# Side-chain replacements in a minibinder for an Elizabethkingia DUF1018 protein

The target is a DUF1018 domain-containing protein from Elizabethkingia, or possibly one domain of it, and the binder has 84 residues.

Target sequence: MKPQDELKAVFSHRNPIEIACIISGFTAHRTTMIEELTEKEVQDLLNIYKLKQVEKKKDLQQDEKACKSLRSKILAIAEKEGLKEPNSWEKFNDWMLHSSTLKKSLNKYNLSELKQLLKQMHALKTNNRKSAAKPMTAAWWKKGFENINLN

Starting design: SRFRRMQRHILFIVQQLNKLPPKEMKEILDFLNEHVARYDKKGRLILVVTEENLKEVQKLAKKYPNAQPIADRLKKVYEEQLQQ

Here is the predicted structure of the unmutated complex.
């Protein structure tokens, strides 16, 4: 495969004027055409934009990983607070649709929305602990002691 | 040639795009890619300017005065197309 053809493939998902802007900026406004690039310029652009593709994939993977972590934390709180039963989704899904921050299923929340939902879950947990006047158990005693000044 | 003149128009417009603030550049870029940018028979970038898209870019230039040179150049491309 010729290096120019490889560079066209690397740019294949970009809009035509965007490609022209990249080529013009890289060549100090000498040209907008890939066909007019020197071999060195083609190789330099390939190196730059292949690296950018790897960085973009890595960032998307990190965002997906962060979302998975946040969903796990939200589910853990929901189970502890009685919003979700261990082997059933019906109660939790109902709560998500009617009471959660954005009133949609958990899998529809993006990263920023999941952070906000986690704040709601922590607030729910805190309020439940304040209301917990319960018989003397080790778990009850530890909750009262650890959570007295969460606000 | 006609093709080289078209490439000089594209080069000028691209230089002007690079001078715009990012929000203005994105809006003008999106307009040009959707309505003006085309590929010729050999797969090369050209501009096709209609009366309708010229009116729209003139509205954008009123909204974003720094884009006026782009609108002026597209008017020149339009006038050259009428002479063909």
């Amino acid at each position: 495969m010729k290096p120019q053809d490889e560079l066209k493939a690397v740019f294949s998902h970009r809009n035509p004027i965007e490609i022209a802007c990249i080529i013009s900026g890289f060549t100090a406004h000498r040209t907008t055409m890939i066909e007019e690039l020197t071999e060195k310029e083609v190789q330099d652009l390939l190196n730059i934009y292949k690296l950018k593709q790897v960085e973009k994939k890595k960032d998307l993977q990190q965002d997906e990983k962060a979302c998975k972590s946040l969903r796990s934390k939200i589910l853990a709180i929901a189970e502890k607070e009685g919003l979700k039963e261990p082997n059933s989704w019906e109660k939790f899904n109902d709560w998500m649709l009617h009471s959660s921050t954005l009133k949609k299923s958990l899998n529809k929340y993006n990263l920023s929305e999941l952070k906000q939902l986690l704040k709601q879950m922590h607030a729910l947990k805190t309020n439940n602990r304040k209301s917990a006047a319960k018989p003397m158990t080790a778990a009850w005693w530890k909750k009262g002691f650890e959570n007295i000044n969460l606000n | 040639s006609r093709f080289r003149r078209m490439q000089r128009h594209i080069l000028f417009i691209v230089q002007q795009l690079n001078k715009l603030p990012p929000k203005e550049m994105k809006e003008i870029l999106d307009f040009l890619n959707e309505h003006v940018a085309r590929y010729d028979k050999k797969g090369r970038l050209i501009l096709v300017v209609t009366e309708e898209n010229l009116k729209e870019v003139q509205k954008l230039a009123k909204k974003y005065p720094n884009a006026q040179p782009i609108a002026d150049r597209l008017k020149k491309v339009y006038e050259e197309q009428l002479q063909q």

Every structure and binding outcome here is computed, and none is measured. Residues belong to the binder unless marked as the target's.

The binder's first helix lays F3, Q7, I10, L11 and Q15 along the target's H29–M33 loop, while V14 and L17 reach target C21 and R4 forms a salt bridge with target E36. L29 and N33 in the second helix, with strand residues A37, Y39 and L45, gather around target P16 and I17.

## Mutant 1

L45V ranks far worse than the starting design and is dropped. L45, on the second strand, packs against target P16 and I17, whereas the mutant cannot be placed confidently. Valine may be too short to fill that hydrophobic contact.

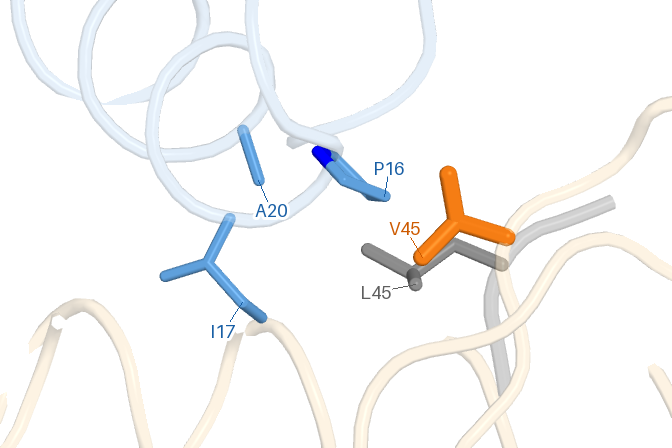
L45V beside target P16, I17 and A20, with the old side chain gray, the new one orange and target residues blue. These views use one predicted model apiece and draw its polar contacts as dashes; some don't hold up in repeat predictions, and the text doesn't count them.

## Mutant 2

M25F improves predicted binding and becomes the best design so far. In the second helix, methionine only grazes target C21, while phenylalanine packs against it, probably helped by its broad, rigid ring. N18 also gains contact with target C21 and L11 with target R30, although N33 loses target I17.

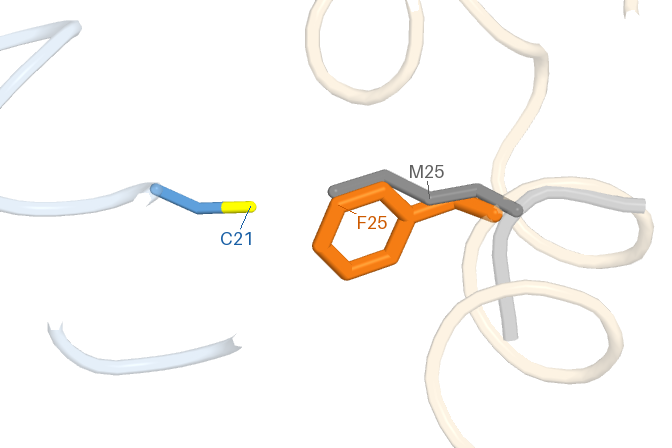
M25F with target C21.

## Mutant 3

With K23E, predicted binding is essentially unchanged, and the replacement is not kept. Neither side chain at this second-helix position holds a contact with the target, which may be why reversing the charge matters little. N33 regains target I17 without evident benefit.

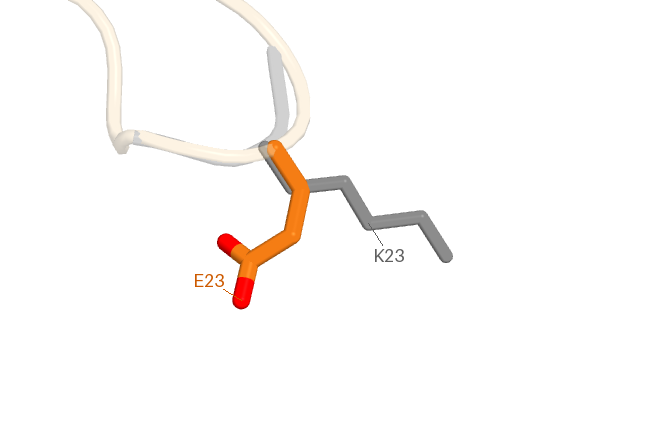
K23E, with no target residue near enough to draw.

## Mutant 4

A37M sharply reduces predicted binding, so alanine stays. A37, on the first strand, sits against target I17, and with methionine no reliable pose emerges. The space probably has room only for a small side chain.

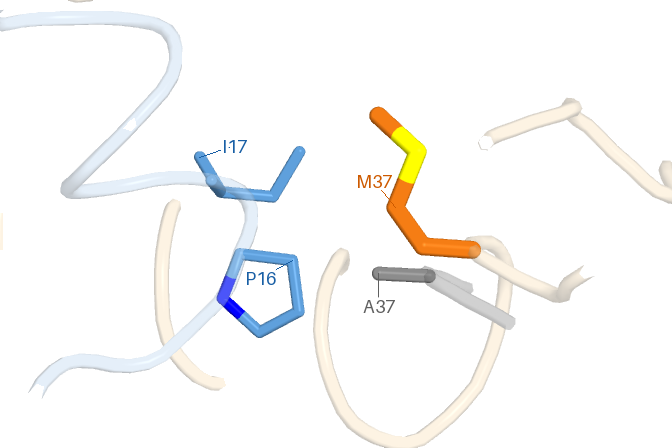
A37M with target P16 and I17.

## Mutant 5

N18F ranks better and is carried forward. In the first helix, asparagine touches target C21 and hydrogen-bonds to its backbone. Phenylalanine gives up that bond but spreads across target C21, G25 and H29. Glycine leaves the helix surface open, which plausibly suits a flat ring. N33 recovers target I17, while L17 loses target C21.

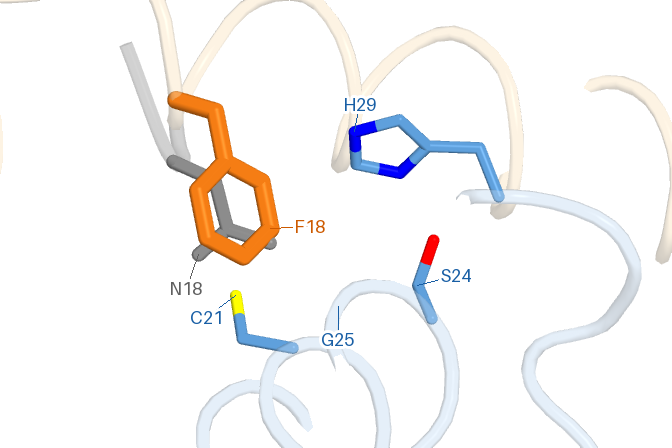
N18F with target C21, S24, G25 and H29.

## Mutant 6

I10Y+L11H+F18Q+N33I ranks far below the best design so far and is discarded. No dependable pose remains. Previously, I10 and L11 lay on the target loop around T32, F18 covered target C21, G25 and H29, and N33 hydrogen-bonded to the backbone of target I17. Both nonpolar packing and a polar anchor are disturbed, so no single replacement can be blamed.

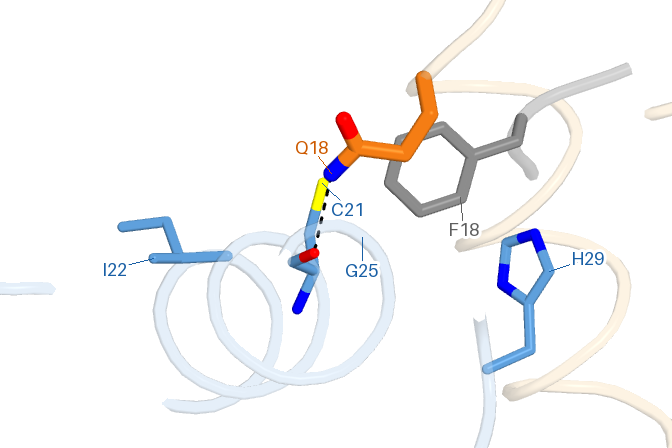
F18Q with target C21, I22, G25 and H29.

## Mutant 7

Q16E leaves predicted binding about the same and is not adopted. Although in the first helix, neither glutamine nor glutamate engages the target steadily, so the new charge apparently has no partner.

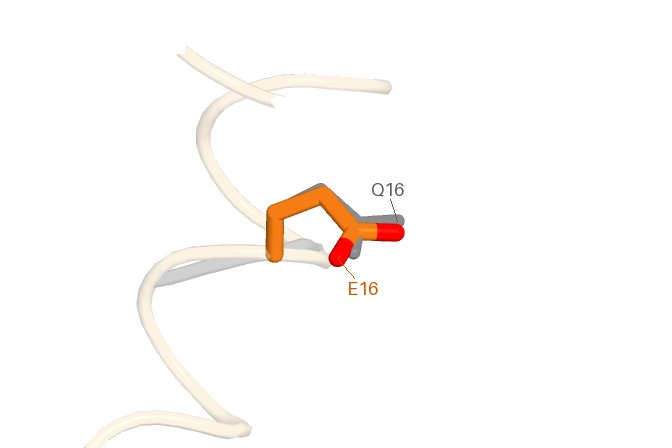
Q16E, with no target residue within drawing range.

## Mutant 8

For K23E+K26E+I28L+L29K, predicted binding is improved, and all four second-helix replacements are kept. Positions 23 and 26 previously had no steady contact. Now E23 makes a backbone hydrogen bond to target N107, and E26 hydrogen-bonds to target S105 and packs against target K108, whose positive charge should favor glutamate over lysine. K29 retains leucine's contact with target I17 and adds the acidic target E18. Position 28 stays off the interface.

The binder thus reaches a further patch, where F18 also makes backbone hydrogen bonds with target E90 and N93. Credit belongs to the group, and K23E alone was neutral in an earlier background.

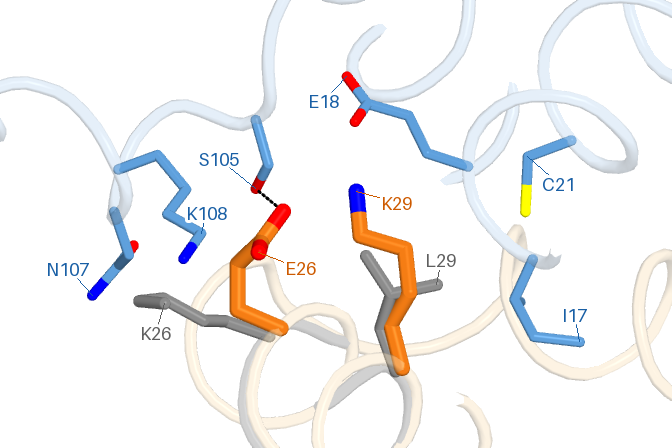
L29K and K26E with target I17, E18, C21, S105, N107 and K108, the old binder laid onto the new pose.

## Mutant 9

K29M ranks worse, so lysine remains. Methionine still packs against target I17 and E18, but E26 loses its hold on target S105. Since similar packing is not enough, lysine's charge near target E18 may help position the helix.

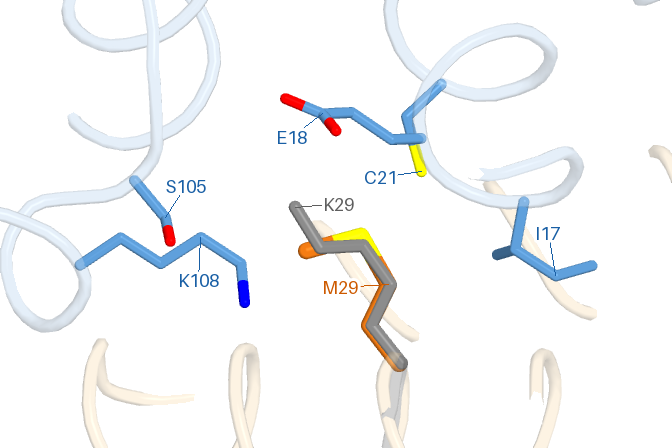
K29M with target I17, E18, C21, S105 and K108.

## Mutant 10

Predicted binding falls steeply with F3M+P22W+K29G+N33S, which is set aside. The mutant has no confident placement. In the best design so far, F3 touches target M33, P22 nestles against target W89, F92 and L106, and K29 and N33 flank target I17. Tryptophan may crowd proline's site, while glycine and serine shorten the binder's reach, but these effects cannot be separated.

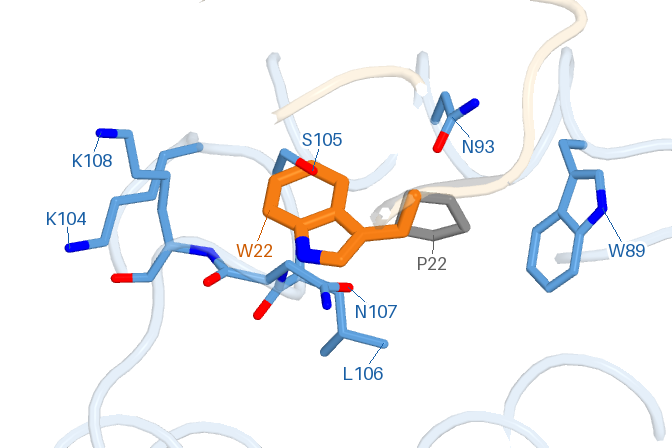
P22W laid onto the earlier pose, with target W89, N93 and K104 through K108.

## Mutant 11

F3M alone reduces predicted binding and is not retained. The ring near the start of the first helix packs on target M33, while flexible methionine finds no steady contact. R44 meets target M33 instead, apparently without making up the loss. The drop is milder than in mutant 10, suggesting that other replacements contributed there.

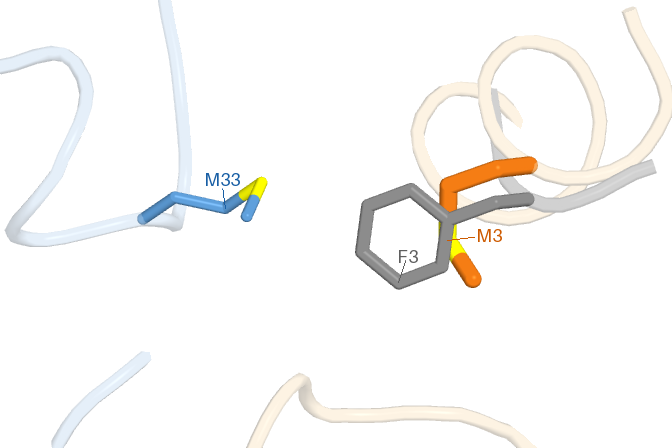
F3M with target M33.

## Mutant 12

Q15R+E23K+K29T+K55R ranks worse and is left behind. R15 still contacts target H29, and position 55, in the third helix, remains uninvolved. K23 only brushes target N107, and T29 keeps target I17 but not target E18. F25 loses target C21 and E26 loses target S105. This loosening of the second helix resembles mutant 9, though the cause is not isolated.

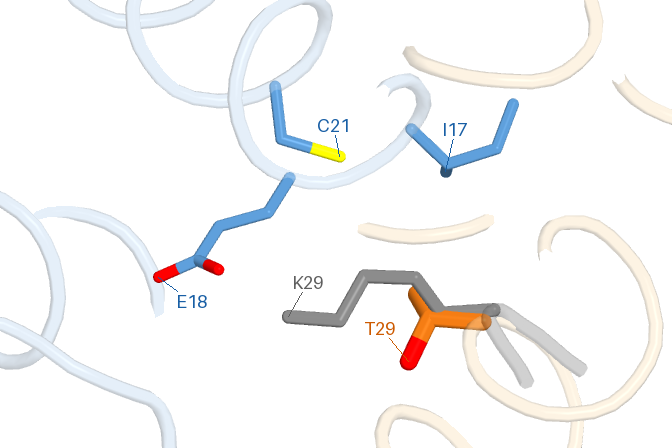
K29T with target I17, E18 and C21.

## Mutant 13

L32A greatly reduces predicted binding, and leucine is kept. Both side chains touch target I17 from the second helix, so the local contact does not explain the size of the drop. Farther away, F18 loses its backbone bonds with target E90 and N93, and L11 loses target R30. Leucine's bulk may support the arrangement of the binder's helices.

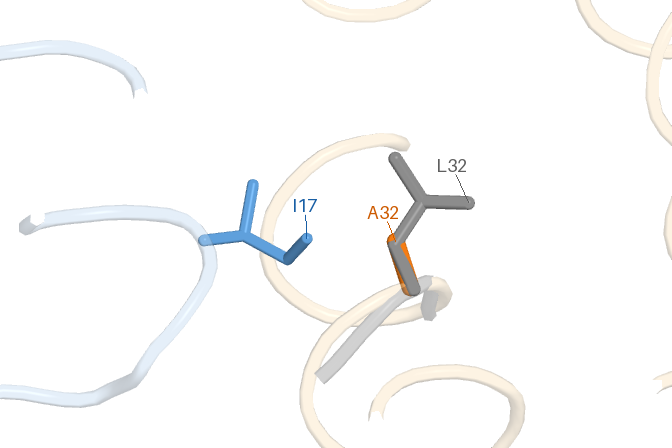
L32A with target I17.

## Mutant 14

F3M+Q15R+F25K+E26Q ranks below the best design so far, which stands. R15 keeps target H29, but M3 again misses target M33. K25 holds none of the ring's contacts with target C21, N93, L97 and S105, and Q26 lets go of target S105 and K108. F18 also parts from target N93. Losing a ring and an acid plausibly loosens this patch, but F3M is costly by itself, so their share is uncertain.

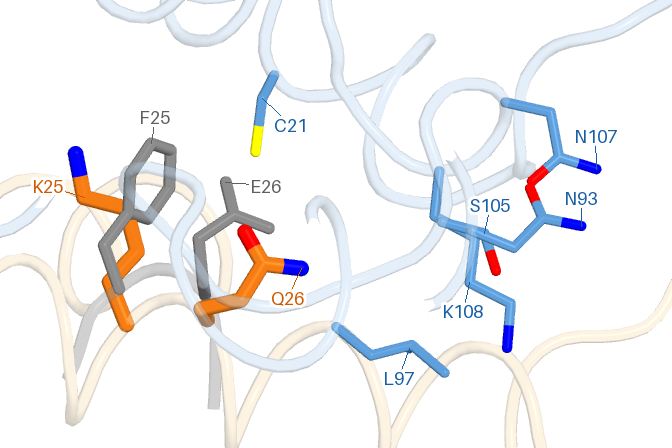
F25K and E26Q with target C21, N93, L97, S105, N107 and K108.

## Mutant 15

Q7V ranks far worse and is dropped. Glutamine in the first helix packs against target M33, and valine yields no trustworthy pose. Its short, branched side chain may lack the reach and is also less suited to a helix.

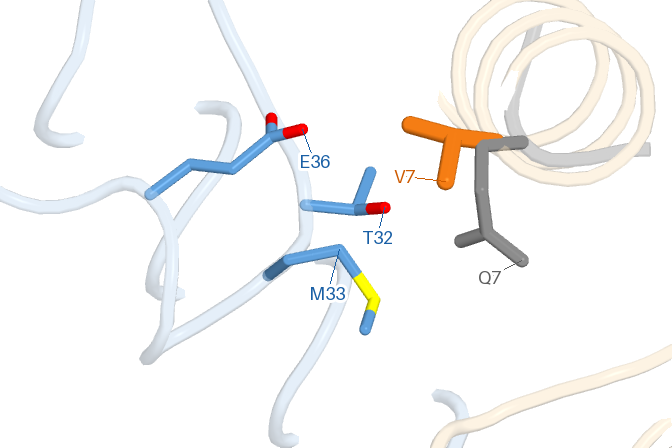
Q7V with target T32, M33 and E36.

## Mutant 16

With I10H+K29P+D30P+L32M, predicted binding is greatly reduced, and none is kept. The complex cannot be modelled confidently. Beforehand, I10 contacts target T32, K29 and L32 contact target I17, and D30 forms a salt bridge with target K108. Adjacent prolines probably disrupt the second helix and remove useful charges, although the other replacements may contribute.

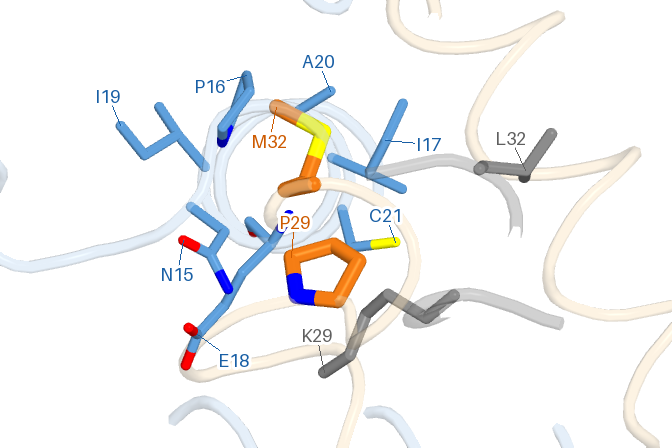
L32M and K29P laid onto the earlier pose, with target N15 through C21.

## Mutant 17

R2N+Q15E+F18Q+K41E ranks worse and is not carried forward. Positions 2 and 41 make no steady contact either way, and E15 still meets target H29. Q18 hydrogen-bonds to the backbone of target C21 but lacks the ring's wide packing, from target G25 and H29 to N93 and L97. P21 and P22 also lose target W89. F18Q is the likeliest cause, consistent with mutant 5, but is not tested alone.

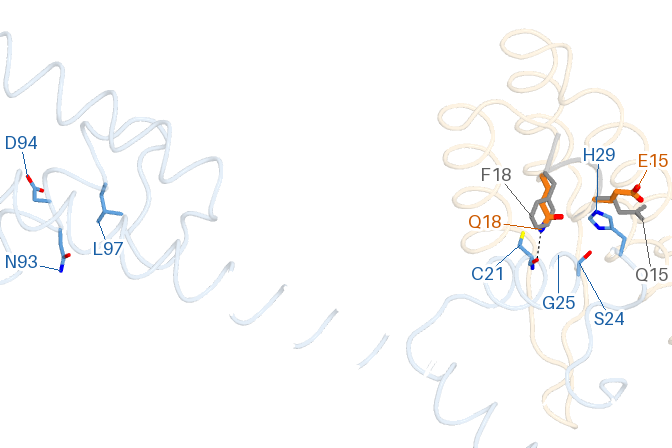
F18Q and Q15E with target C21, S24, G25, H29, N93, D94 and L97.

## The best design

Mutant 8 is the overall best. It carries N18F+K23E+M25F+K26E+I28L+L29K and ranks far better than the start, with a confidently predicted interface.

Final design: SRFRRMQRHILFIVQQLFKLPPEEFEELKDFLNEHVARYDKKGRLILVVTEENLKEVQKLAKKYPNAQPIADRLKKVYEEQLQQ

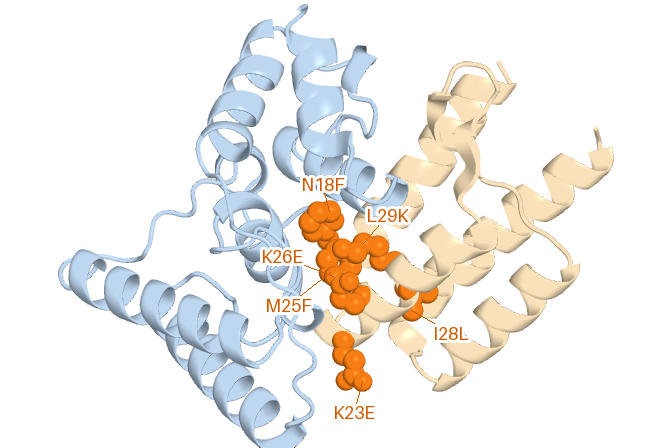
The whole final complex, with the target pale blue, the binder pale orange and side chains that differ from the start as orange spheres.

## What this target wants

The predictions favor aromatic rings at binder positions 18 and 25, bridging target C21 and the helix bearing target N93 and L97. Around target P16 and I17, they favor full-sized leucines at 32 and 45 and a small alanine at 37. Target M33 is best served by F3 and Q7.

Lysine is preferred at 29, beside target E18. The acids E26 and D30 suit target K108, while P22 fits against target W89, I10 and L11 cover the target loop, and N33 bonds to the backbone of target I17, though none of these is tested singly.

The predictions argue against shortening 7, 32 or 45, enlarging 37, or removing the rings at 3, 18 and 25. Prolines in the middle of the second helix also look risky, and changing a charge where there is no target contact appears to offer little.